Q: The target is quinol monooxygenase from Bacillota: MIKIVAKNYVKADKVKDYIELAKKLVIATNDKDAGCVHYQLYQDTKDPQVLTFLEEWESEEHLKQHMEAEHFKEMVPALSKFQEKPGELNIYRVAE

The starting minibinder is: SKLLEEFAKKAREFLEKYKDKMNPILRKILLEILEKVVKLGKDVSDEEFLKHVKNPGSPLGGLFMVVLDYLKNFAINQKDEEAKKYFESFEENR

Predicted structure:
């Protein structure tokens, strides 16, 4: 089990466009990507420009296959153009 | 492609340089995707490679852009201006 927190800093005038495209990515990921346990977009309640993907994958291989998927390759670069600065990516395993 | 070979060399060096600061799962996946990009571009000319980079809808261009974007963003976060400039030179916007 791999947990991901992918925090994104979106340009103020692009928040609506970001959410619209990111929701399509959420739908495609849940429909098509094997090993996807949880994949959803969340908006920070204090800063509407902070959009975070919370993800769970059964394995590293499933995460890699997600990153190689056509919907990822198509949508993630497009989403990146709405960001005002690089995001933060944190990856976790269950504590042992 | 000589451009792709140079990118792969620099990308591998970058991933090694930051191996203690980058998440090891992400680093491993990026290396694996990079090797797929290298394999896909093995017999591709520099000119054809650049066409794929500008059109990320192709398998080669798409996977290359995945690796490039992660490396570029990491370079920015580490304030590695030399690596940042190099990775930015491949940006899809002309």
């Amino acid at each position: 089990m791999i947990k991901i927190v992918a925090k994104n800093y979106v340009k103020a005038d692009k928040v609506k466009d970001y959410i619209e495209l990111a929701k399509k990515l959420v739908i495609a990921t849940n429909d098509k990507d094997a090993g996807c346990v949880h994949y959803q977009l969340y908006q920070d309640t204090k800063d509407p420009q902070v959009l975070t993907f919370l993800e769970e994958w059964e394995s590293e291989e499933h995460l890699k296959q997600h990153m190689e998927a056509e919907h990822f390759k198509e949508m993630v670069p497009a989403l990146s153009k709405f960001q005002e600065k690089p995001g933060e990516l944190n990856i976790y395993r269950v504590a042992e | 492609s000589k451009l792709l070979e140079e990118f792969a060399k620099k990308a591998r060096e970058f991933l090694e340089k930051y191996k203690d600061k980058m998440n090891p799962i992400l680093r491993k996946i990026l290396l694996e995707i990079l090797e797929k990009v290298v394999k896909l571009g093995k017999d591709v000319s520099d000119e054809e490679f650049l066409k794929h980079v500008k059109n990320p809808g192709s398998p080669l261009g798409g996977l290359f852009m995945v690796v490039l974007d992660y490396l570029k963003n990491f370079a920015i976060n580490q304030k590695d201006e030399e690596a940042k400039k190099y990775f930015e030179s491949f940006e899809e916007n002309r």

A: Structures and outcomes alike are computed rather than measured, with each effect judged by comparing predicted interfaces.

Q: The first step is I33K/Y70F. Binder Ile33 rests against target Met67 and Glu68, and binder Tyr70 against target Met67 and Phe72. What happens?

A: Predicted binding is greatly reduced. Lys33 still touches Met67 and forms a salt bridge with Glu68, while Phe70 keeps the tyrosine's partners. A charge beside nonpolar Met67 may be costly, but this step alone cannot separate the edits.

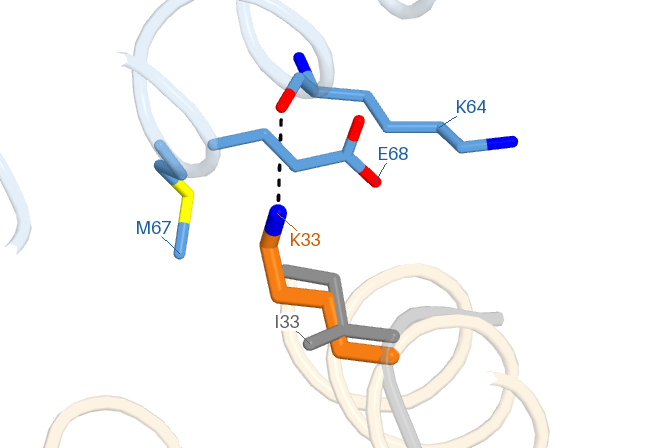
I33K near target Lys64, Met67 and Glu68, with the old side chain gray, the new one orange and target residues blue. Here and below, any dashes link polar atoms that lie close in one sampled model; the text follows the consensus of the predictions, so the two can differ.

Q: What about Y70F alone, removing the hydroxyl from that ring beside target Met67 and Phe72?

A: It outperforms the starting design in silico and is carried forward. The contacts stay the same, so this nonpolar patch probably prefers a ring without a polar tip. The result also points to I33K as the cause of the earlier loss.

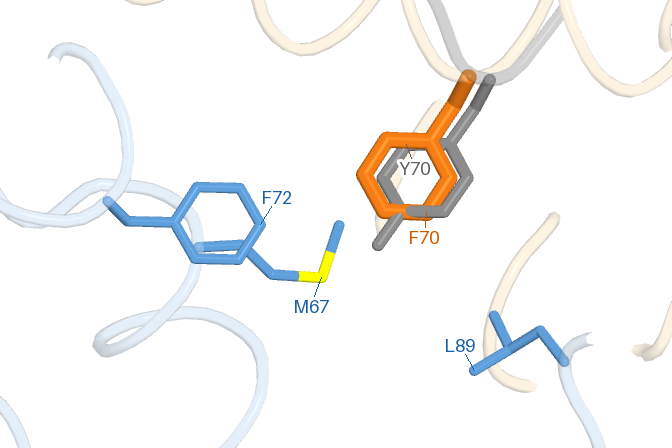
Y70F with target Met67, Phe72 and Leu89.

Q: Binder Glu32 forms a salt bridge with target Lys64 but lies near the like-charged target Glu61. What does E32D do?

A: Predicted binding is essentially unchanged, so Glu32 stays. The shorter Asp32 keeps the bridge and avoids Glu61, but binder Lys28 loses its bridge to target Glu60. These effects may cancel.

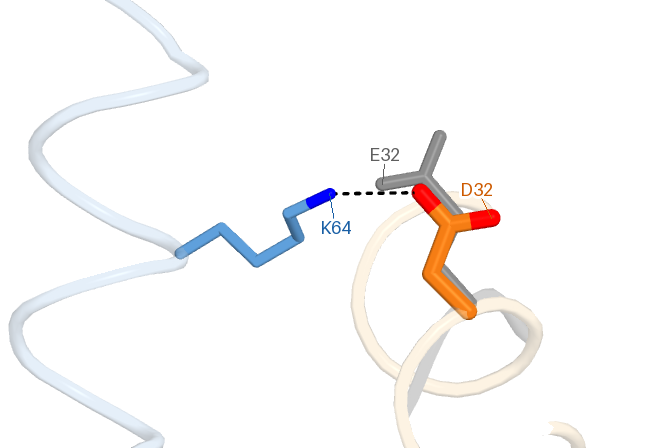
E32D beside target Lys64.

Q: Val66, in the binder's fourth helix, sits against target Phe72 and Lys73. How does V66K fare?

A: It is far inferior by the score, and the binder cannot be placed reliably. Lysine is plausibly too long here, and brings a positive charge near Lys73.

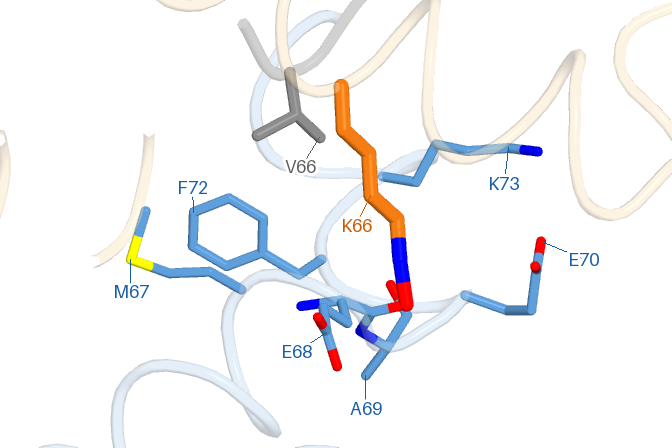
V66K with nearby target residues, including Phe72 and Lys73.

Q: And L26W/N77I? Binder Leu26 touches target Leu89, while binder Asn77 meets target Pro86 and hydrogen-bonds to the backbone of target Gly87.

A: The modelled interaction gets much weaker. Trp26 reaches target Leu63, Met67, Leu89 and Ile91, but binder Phe70 loses target Phe72. Ile77 keeps Pro86 without the hydrogen bond. The bulky tryptophan may disturb neighbouring packing, though either edit could be responsible.

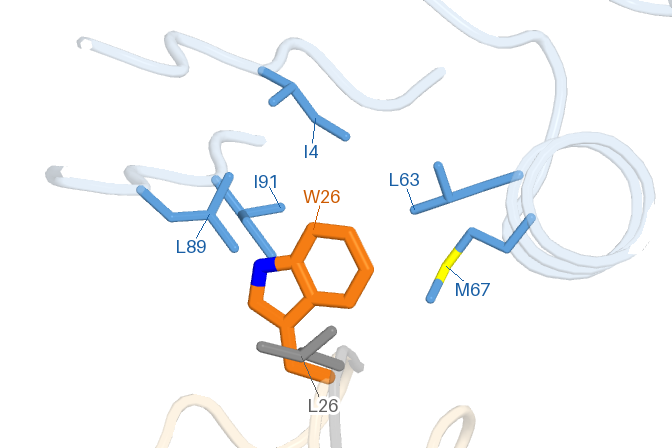
L26W among target Ile4, Leu63, Met67, Leu89 and Ile91.

Q: Binder Lys36 forms a salt bridge with target Glu68, close to the like-charged target Lys64. What follows from K36W?

A: The design is predicted to bind far worse, and its placement is uncertain. Tryptophan cannot form that bridge, which suggests the pairing is worth more than relief from Lys64.

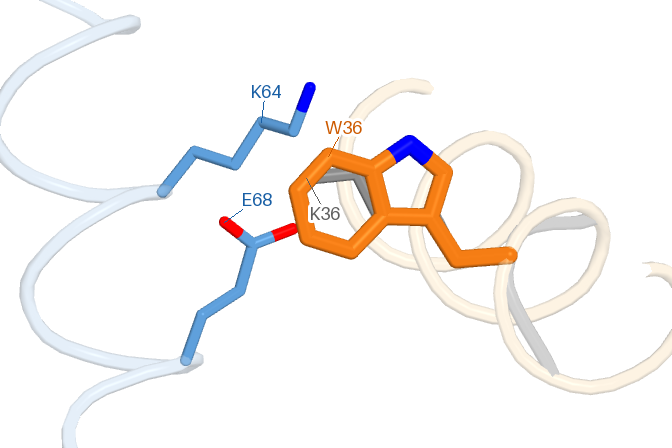
K36W overlaid on the earlier design's pose, beside target Lys64 and Glu68.

Q: Pro56, in a binder loop, has no lasting contact with the target. Does P56D matter?

A: The score is about level, and the edit is not kept. Asp56 finds no steady partner either, which probably explains it.

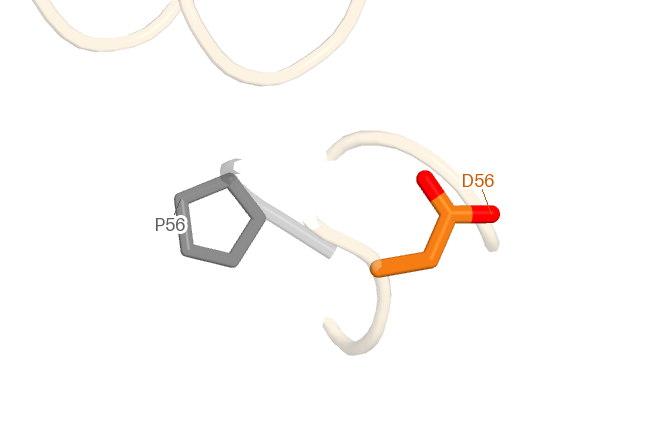
P56D, with the old binder overlaid on the new pose and no target residue nearby.

Q: Back at binder Val66, against target Phe72 and Lys73, what does V66Y do?

A: It underperforms badly in silico, with no dependable bound arrangement. The large ring probably does not fit where valine sits.

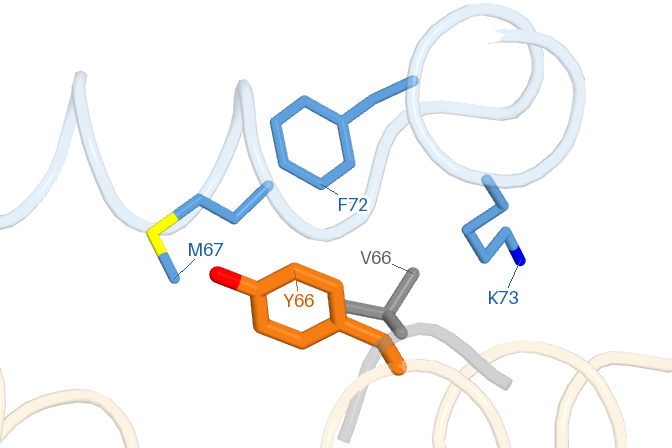
V66Y with target Met67, Phe72 and Lys73.

Q: Gly57, in a binder loop, only grazes target Glu70. What about G57K?

A: Predicted binding stays about the same. Lys57 merely brushes target Glu70 and Glu74, apparently too peripheral to help.

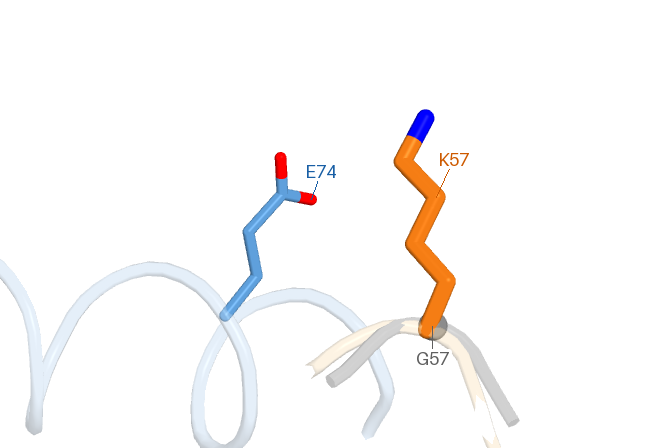
G57K near target Glu74.

Q: And G57R, at that same glycine near target Glu70?

A: The modelled interaction is again about as strong, so Gly57 stays. Arg57 does form a salt bridge with target Glu74, but a charge pair on an outlying loop may be worth little.

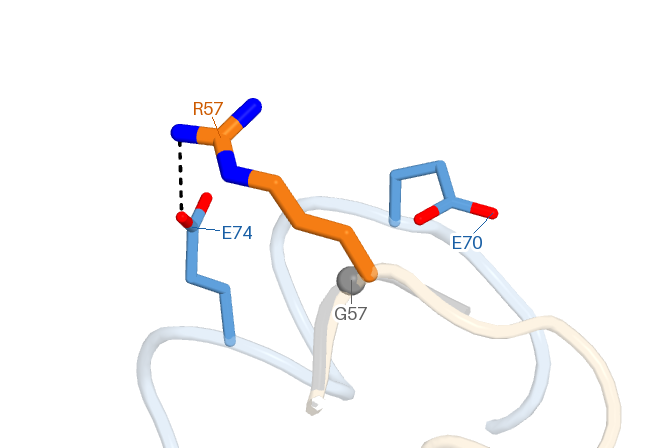
G57R with target Glu70 and Glu74.

Q: Binder Gly62 skims target Lys73, and binder Leu63 rests on target Glu68 and Lys73. How does G62D/L63V compare?

A: It is inferior by the score to the best design so far. Asp62 touches Lys73 but approaches the like-charged target Glu70, while Val63 loses Glu68 and scarcely reaches Lys73. Repulsion, lost packing or both could explain it.

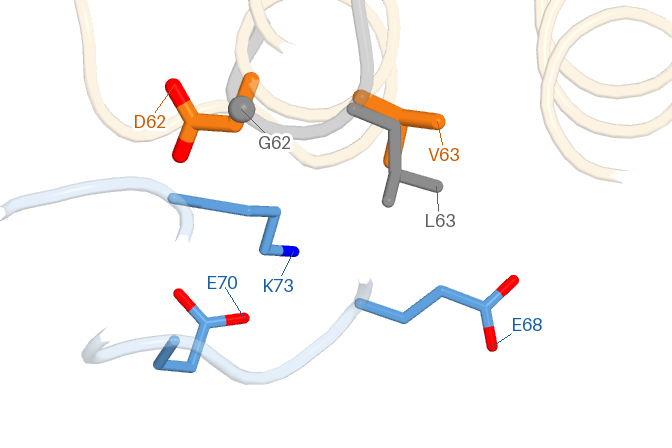
G62D/L63V with target Glu68, Glu70 and Lys73.

Q: Binder Asn23, in a loop, touches target Ile91, and binder Ile25, in the second helix, touches target Glu60. What comes of N23I/I25Y?

A: Predicted binding is sharply reduced. The binder has no reliable placement, so contacts cannot explain the loss or single out either edit.

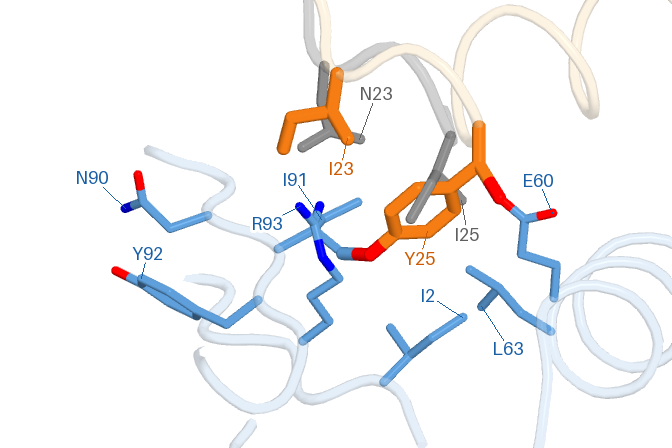
N23I/I25Y with nearby target residues, including Glu60 and Ile91.

Q: What about L63I, changing only the branching of binder Leu63 against target Glu68 and Lys73?

A: The modelled interaction gets weaker. Ile63 keeps Lys73 but loses Glu68, as valine did. Leucine's shape seems better suited to spanning both.

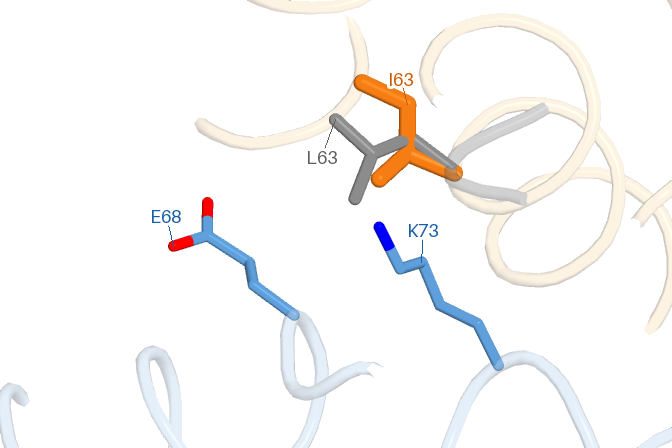
L63I beside target Glu68 and Lys73.

Q: And N23L/N77T? Binder Asn23 meets target Ile91, and binder Asn77 meets target Pro86 and the Gly87 backbone.

A: It is predicted to bind far worse, without a trustworthy pose. Both steps with a nonpolar residue at 23 end this way, hinting that the loop prefers asparagine, but neither isolates it.

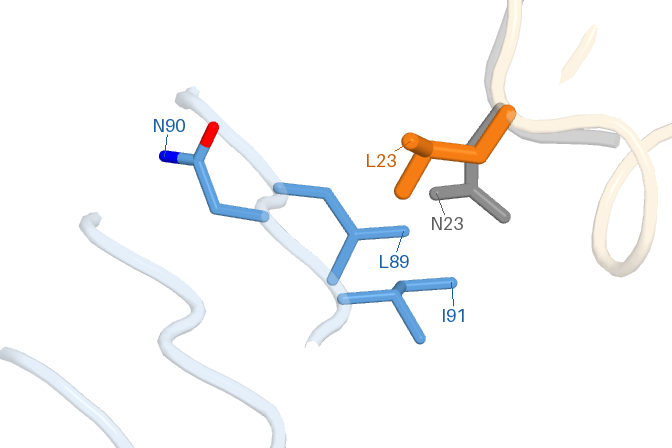
N23L overlaid on the earlier design's pose, near target Leu89, Asn90 and Ile91.

Q: Binder Asp69 hydrogen-bonds to target Ser80, and binder Asn77 still meets target Pro86 and Gly87. How does D69Y/N77L fare?

A: It is superior by the score, and both edits are kept. Tyr69 lies against target Val76 and Ser80, Leu77 keeps Pro86 without the backbone bond, and binder Ile25 picks up target Ile91. Added nonpolar contact may outweigh the lost hydrogen bonds, though neither edit can be credited alone.

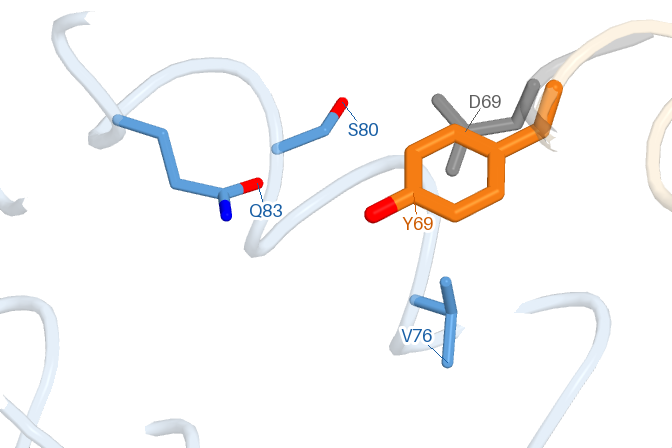
D69Y with target Val76, Ser80 and Gln83.

Q: What about N23R/F70I, with binder Asn23 on target Ile91 and binder Phe70 on target Met67 and Phe72?

A: It greatly underperforms the best design so far in silico. Arg23 keeps Ile91 and hydrogen-bonds to target Asn90 and the Leu89 backbone, but Ile70 loses Phe72 and hardly reaches Met67. Losing the ring's packing is a plausible cause, although replacing Asn23 may also hurt.

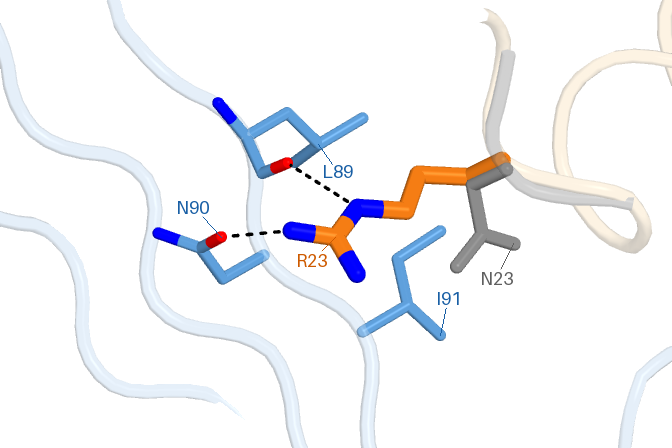
N23R with target Leu89, Asn90 and Ile91.

Q: What does V66Q do, where binder Val66 meets target Phe72 and Lys73?

A: The modelled interaction gets far weaker. Gln66 keeps both partners, so the contacts do not explain it. Together with lysine and tyrosine, it suggests this site prefers a small nonpolar side chain.

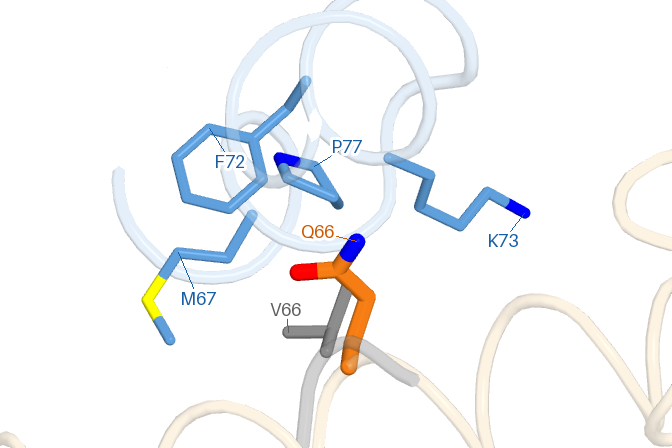
V66Q with target Met67, Phe72, Lys73 and Pro77.

Q: Binder Ile76 leans on target Pro86. What follows from I76S?

A: Predicted binding is improved, and the edit is kept. Ser76 still touches Pro86, binder Tyr69 gains a hydrogen bond to target Gln83, and binder Asn73 now touches target Gly87 and hydrogen-bonds to its backbone. The smaller side chain may let the helix settle closer.

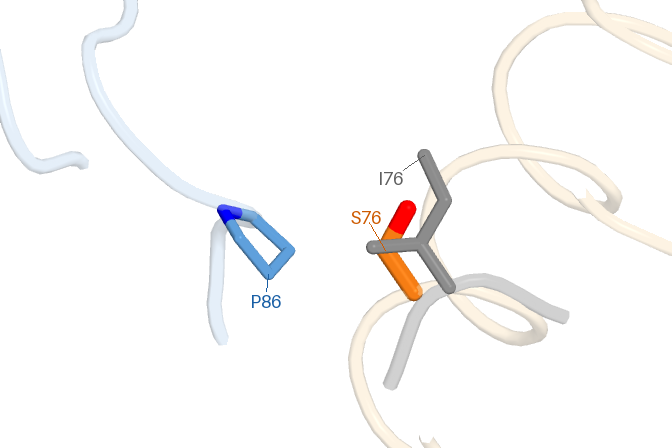
I76S beside target Pro86.

Q: Which design is best overall?

A: The one carrying D69Y/Y70F/I76S/N77L, which is predicted to bind far better than the start, with a confidently modelled interface: SKLLEEFAKKAREFLEKYKDKMNPILRKILLEILEKVVKLGKDVSDEEFLKHVKNPGSPLGGLFMVVLYFLKNFASLQKDEEAKKYFESFEENR

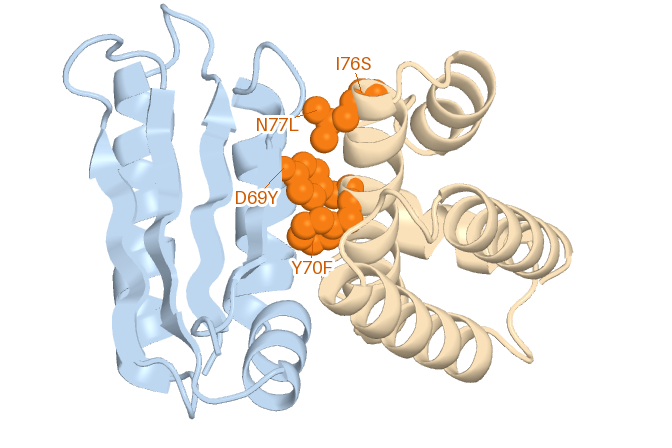
The final complex, with the target pale blue, the binder pale orange and side chains that differ from the start as orange spheres.

Q: What does this target want from a binder?

A: The predictions favor two helices sharing a nonpolar patch. On the binder's second helix, aliphatic Ile25, Leu26, Ile29 and Ile33 cover target Leu63, Met67, Leu89 and Ile91. Alongside them, binder Lys28, Glu32 and Lys36 pair with target Glu60, Lys64 and Glu68.

On the binder's fourth helix, they favor leucine at 63, compact valine at 66 and phenylalanine at 70, against the target stretch from Met67 to Lys73. Tyrosine at 69 together with leucine at 77, plus small serine at 76, suits the surface around target Val76, Ser80 and Pro86, with binder Asn73 bonding to the target backbone.

They disfavor larger residues at binder position 66, lysine at 33, tryptophan at 36 and beta-branching at 63. Replacing binder Asn23 or enlarging Leu26 also looks risky, though only paired edits suggest it. Added charges at binder loop positions 56 and 57 bring no predicted gain.